A binder for this site on a bacterial GIY-YIG nuclease family protein faces a mixed chemical problem. It must cover tyrosine rings and a leucine, offer hydrogen bonds to a polar loop and a strand backbone, and accommodate helices on which lysines and arginines lie among glutamates.

The target sequence: MFYVYVIYSKKFDKIYIGQTMDLEIRLEEHNDGLSNYTKKFIPWELVYSEKADTRSDALRREKQLKSSRGRSFIWNDIIGKDKY

The starting design, a 93-residue minibinder: QNKKDIKTFADPFVDEDTGKMMILEISYDKKKKEVVEIKVYDYKSEKDKDGKPVDEKVFKDIDELVDNYLQSPDKPYHDLEDVDRILNELKKQ

All structures and outcomes here come from prediction, and no binding has been measured.

The binder's first helix lies against target Tyr16 and Tyr37, the following loop passes target Leu59 and Lys66, and the second helix meets target Ser35 and Asn36. Each mutant is made from and compared with the reference, the best design so far, which is initially the starting design.

The mutant Glu16→Gln with Asp84→Arg is predicted to impair binding severely. In the reference, Glu16 forms a salt bridge with target Arg55, and Asp84 hydrogen-bonds to target Ser35 and Asn36. The mutant cannot be placed reliably on the target, and the loss of either acid could be responsible.

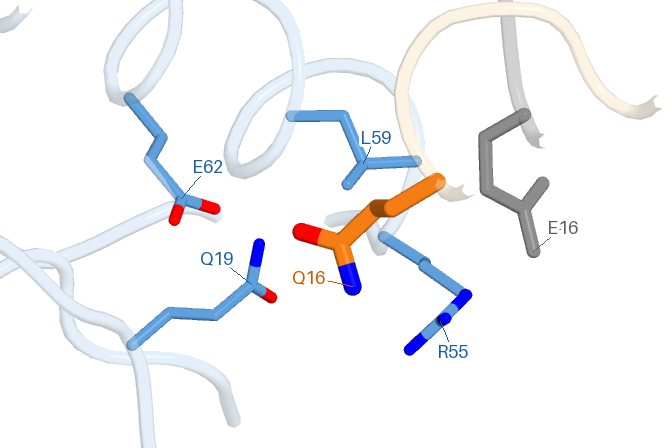
Glu16→Gln, overlaid on the reference pose near target Arg55 and Leu59, with the old side chain gray, the new one orange and target residues blue. Dashes in these pictures mark polar contacts in a single prediction; the text goes by what most predictions agree on, which may be fewer bonds.

Leu80→Tyr with Asp84→Ser is expected to give a much weaker binder. The reference packs Leu80 against target Tyr16 and Tyr37, whereas the mutant has no dependable binding mode. Tyrosine may crowd those rings, or serine may be too short for the hydrogen bonds that aspartate makes.

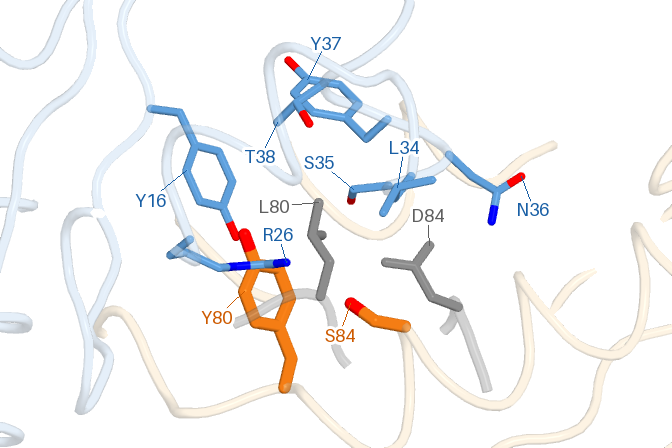
Leu80→Tyr and Asp84→Ser, overlaid on the reference pose, with target Tyr16, Ser35, Asn36 and Tyr37.

Combining Glu16→Lys and Asp79→Gly yields a mutant that underperforms badly in silico. The original acids pair with target Arg55 and Arg26, respectively. No convincing complex emerges, plausibly because these arginines lose their partners.

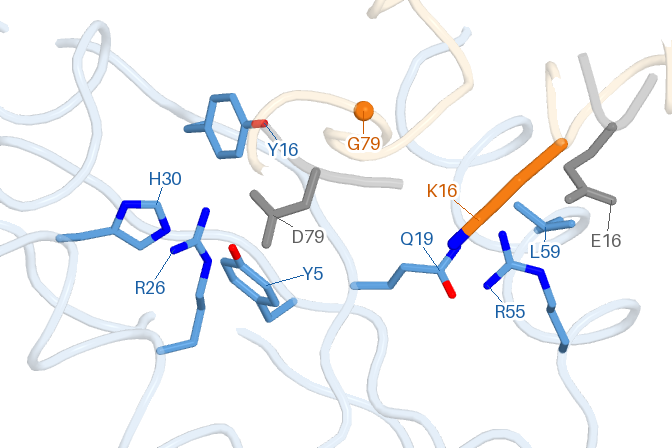
Glu16→Lys and Asp79→Gly, overlaid on the reference pose, with target Arg26, Arg55 and Leu59.

Asp67→Arg is predicted to impair binding greatly. The aspartate hydrogen-bonds to target Tyr37, and a long cation is probably a poor substitute for that acceptor, although the mutant's placement is too uncertain to show what arginine does.

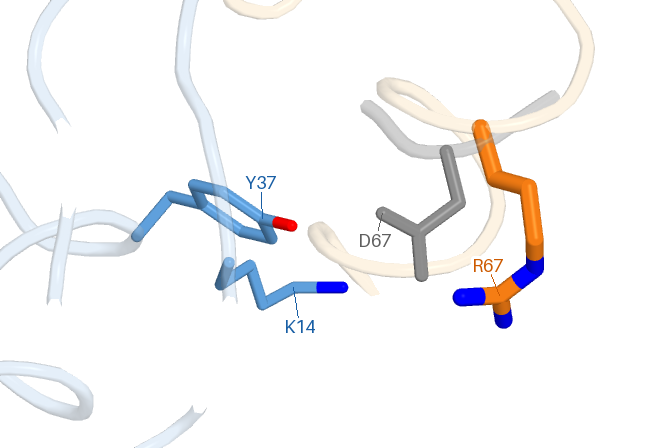
Asp67→Arg, overlaid on the reference pose, with target Lys14 and Tyr37.

With Val66→Ile, Pro76→Asn and Asp84→Ser, a far weaker binder is expected. In the reference, Val66 rests on target Tyr37, Pro76 rests on target Leu59, and Asp84 holds the polar loop. The mutant has no trustworthy pose, and the three effects cannot be separated.

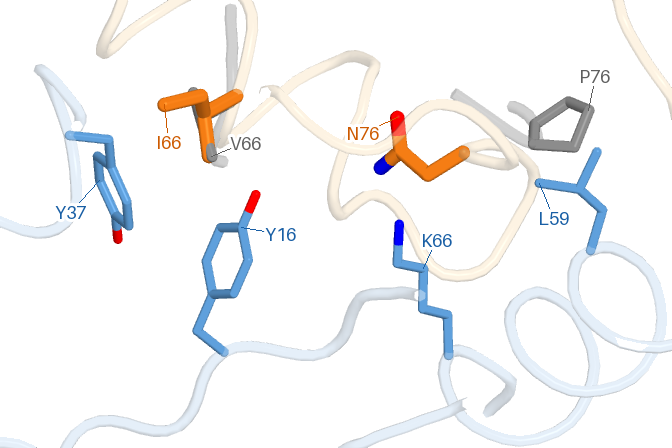
Pro76→Asn and Val66→Ile, with target Tyr37 and Leu59.

Asp67→Glu with His78→Phe is predicted to improve binding. Glu67 keeps the hydrogen bond to target Tyr37 and also packs against it, presumably helped by the extra methylene. Phe78 gives up histidine's hydrogen bond to target Arg55 and finds no lasting partner. Elsewhere, binder Asp17 trades a salt bridge with target Lys63 for a hydrogen bond to target Ser56, while binder Ile62 and Lys75 gain packing on target Asn36 and Leu59, respectively. Both changes pass into the reference.

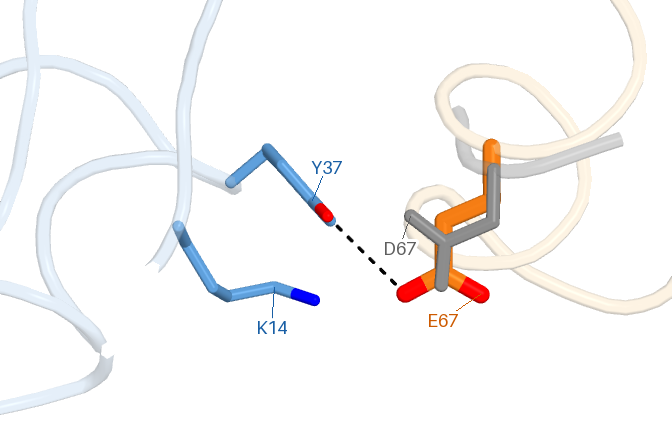
Asp67→Glu, with target Lys14 and Tyr37.

The Lys75→Glu mutant underperforms in silico. Lysine lies along target Leu59, Glu62 and Lys63 and forms a salt bridge with that glutamate, while its replacement only grazes Lys63. Binder Pro76 and Asp79 gain contacts, but these apparently do not offset the lost ion pair and reduced packing, including that of binder Leu80 on target Tyr37.

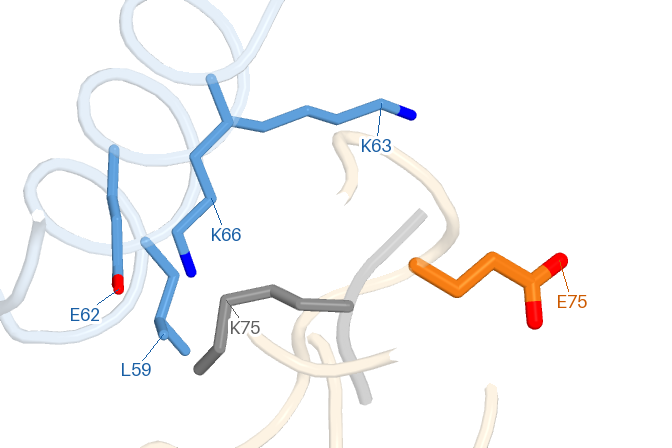
Lys75→Glu, with target Leu59, Glu62, Lys63 and Lys66.

Glu81→Lys is expected to make a stronger binder. The glutamate forms a salt bridge with target Arg26 but also sits near target Glu29. Lysine keeps the packing on Arg26 without the ion pair, which suggests that relieving repulsion between the acids is worth more than the bridge. This mutant becomes the reference.

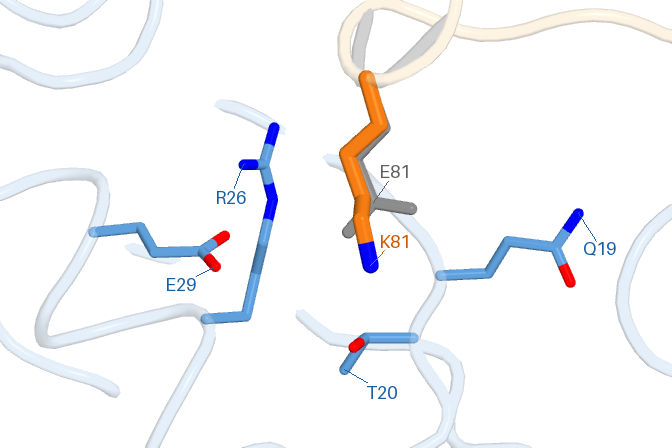
Glu81→Lys, with target Arg26 and Glu29.

Together, Gln71→Phe, Pro73→Gly and Tyr77→Pro are predicted to impair binding sharply. In the reference, Gln71 hydrogen-bonds to the backbone of target Ile17, Pro73 leans on target Lys66 and Ser67, and Tyr77 engages target Arg55 and Leu59. The mutant settles into no reliable arrangement, perhaps through lost contacts or an altered loop shape.

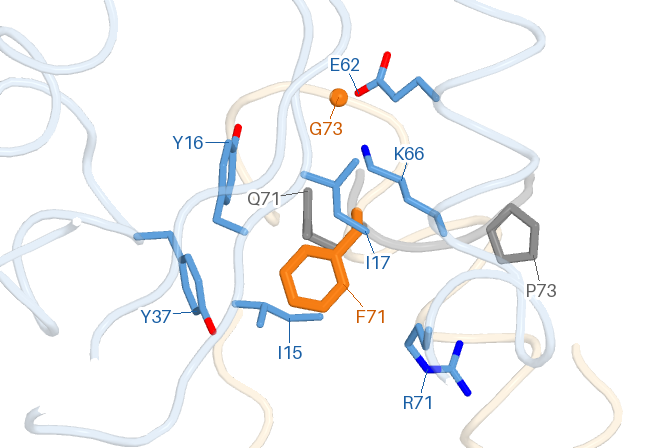
Gln71→Phe and Pro73→Gly, with target Tyr16, Ile17, Lys66 and Arg71.

The reversion Glu67→Asp underperforms by a wide margin in silico. The shorter acid loses both the hydrogen bond and the packing with target Tyr37, and the binder shifts. Aspartate does make that bond in the starting design, so glutamate's reach seems to matter in the present background, which includes Phe78 and Lys81.

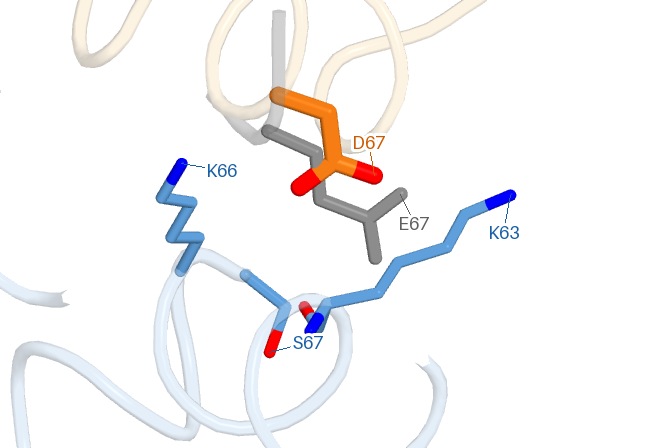
Glu67→Asp, with the reference binder overlaid on the new pose and target Lys63, Lys66 and Ser67 drawn.

For Gln71→Tyr, the expectation is a much weaker binder. Glutamine packs against target Tyr16 and Ile17 while its amide bonds to the Ile17 backbone. An aromatic ring probably cannot reproduce that geometry, and no well-defined complex is obtained.

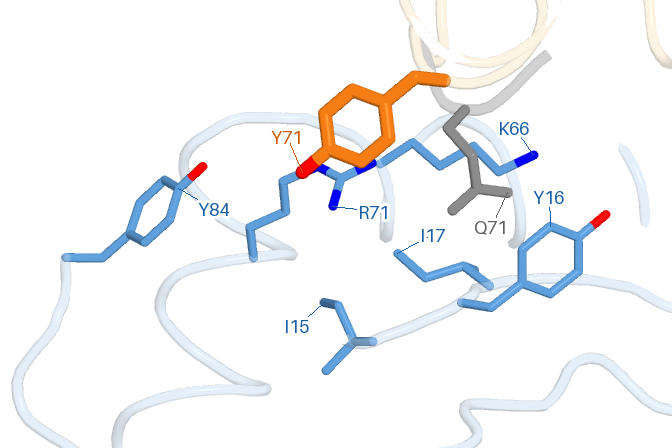
Gln71→Tyr, overlaid on the reference pose, with target Tyr16, Ile17 and Arg71.

The mutant carrying Glu16→Gln, Tyr77→Ile and Leu80→Phe greatly underperforms in silico. Gln16 now packs on target Leu59, Ile77 loses tyrosine's hydrogen bonds to target Arg55, and Phe80 meets target Tyr37 in place of Tyr16. The binder moves and its Lys75 parts from target Glu62, but no single change can be blamed.

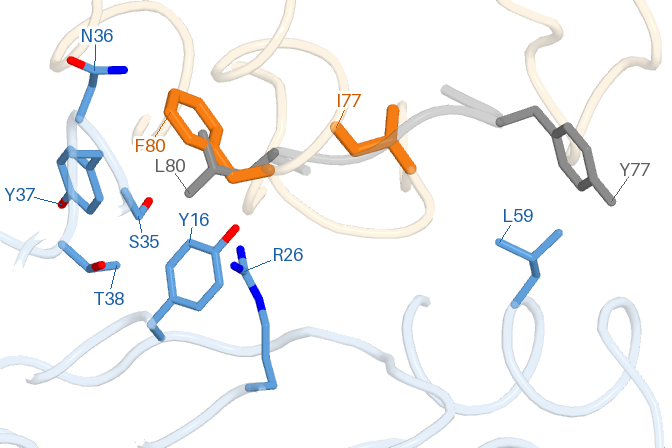
Leu80→Phe and Tyr77→Ile, with target Tyr16, Tyr37 and Leu59.

Glu16→Arg with Leu70→Phe is predicted to impair binding heavily. Glu16 only brushes target Arg55 and Ser56 in this reference, whereas arginine brings a like charge close to Arg55. Phe70 retains leucine's backbone hydrogen bond to target Lys66. Repulsion or added bulk may explain why the binder is displaced and again loses its salt bridge to target Glu62.

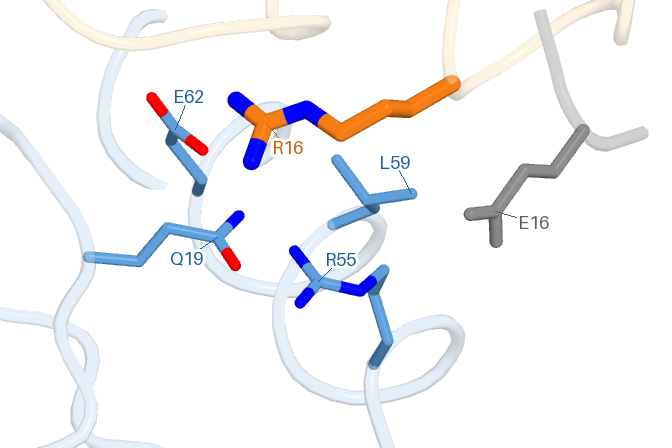
Glu16→Arg, with the reference binder overlaid on the new pose near target Arg55 and Leu59.

The combination of Phe9→Leu, Tyr77→Val and Lys81→Gln outperforms the reference in silico. Binder position 9 makes no persistent target contact with either residue, Val77 loses the bonds to target Arg55 and merely skims target Leu59, and Gln81 packs on target Arg26 as lysine does. These contacts do not explain the gain. All three changes are carried forward.

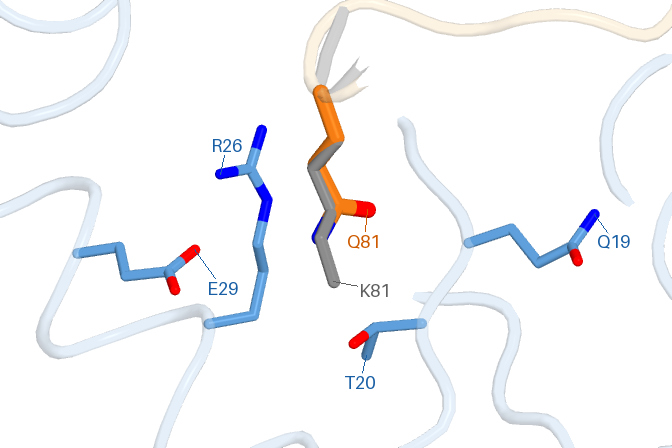
Lys81→Gln, with target Arg26 and Glu29.

In this background, Lys75→Glu is expected to give a weaker binder. Glutamate packs and forms a salt bridge with target Lys63, but lysine spans target Leu59, Glu62, Lys63 and Lys66 and pairs with Glu62. The new ion pair seems insufficient to replace that broader contact.

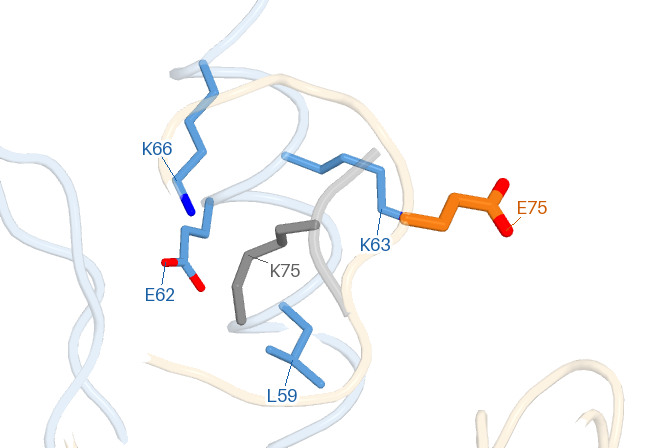
Lys75→Glu, with target Leu59, Glu62, Lys63 and Lys66.

Leu80→Lys is predicted to impair binding severely. Leucine here sits against target Tyr16 and Asn36, and the mutant yields no credible docked structure. The cost of burying a charge is a likely reason.

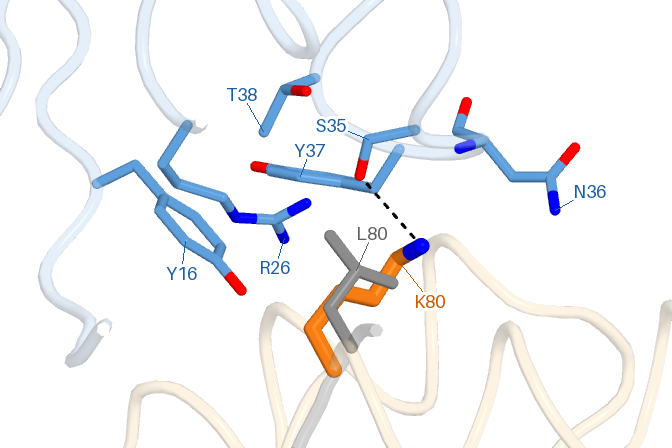
Leu80→Lys, with target Tyr16, Asn36 and Tyr37.

Leu87→Ile leaves predicted binding about the same. Either isomer makes only glancing contact with target Asn36, and although binder Leu80 loses its packing on that residue, there is little apparent cost. The reference is retained.

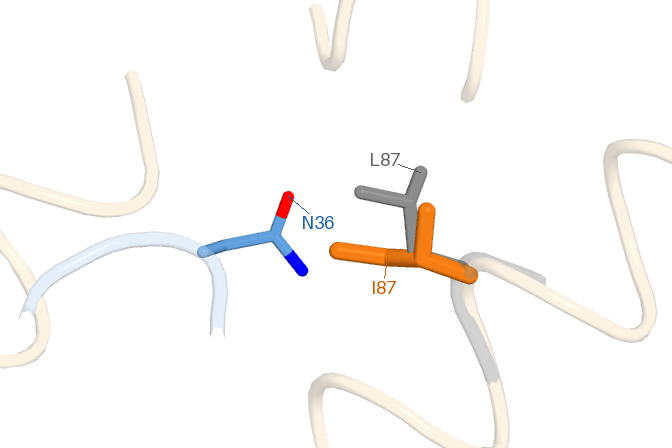
Leu87→Ile, with target Asn36.

The best design overall carries Phe9→Leu, Asp67→Glu, Tyr77→Val, His78→Phe and Glu81→Gln. Its interface is modelled with confidence, and it is expected to be a far stronger binder than the starting design.

Its sequence: QNKKDIKTLADPFVDEDTGKMMILEISYDKKKKEVVEIKVYDYKSEKDKDGKPVDEKVFKDIDELVENYLQSPDKPVFDLQDVDRILNELKKQ

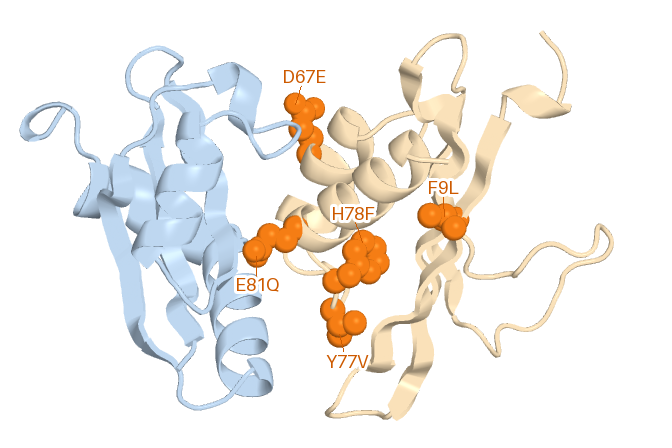
The final complex, with the target pale blue, the binder pale orange and side chains that differ from the start as orange spheres.

Against this target, the predictions favor a close fit around its Tyr16 and Tyr37. That means glutamate at binder position 67, long enough to bond and pack with target Tyr37; glutamine at 71, whose amide meets the backbone of target Ile17; and nonpolar leucine at 80, against target Tyr16. They also favor lysine at binder position 75, stretched along the helix bearing target Glu62, and a non-acidic residue such as glutamine or lysine at 81, near target Arg26 and Glu29. Binder Asp63 and Val66 add packing on target Tyr37, with Asp63 also pairing with target Lys40, and binder Asp84 hydrogen-bonds to the polar loop.

The predictions disfavor arginine or a return to aspartate at binder position 67, an aromatic ring at 71, glutamate at 75 and lysine at 80. Aromatic residues at 80 and replacements of binder Glu16 or Asp84 also accompany large predicted losses, but always alongside other changes, so the case against them is less certain.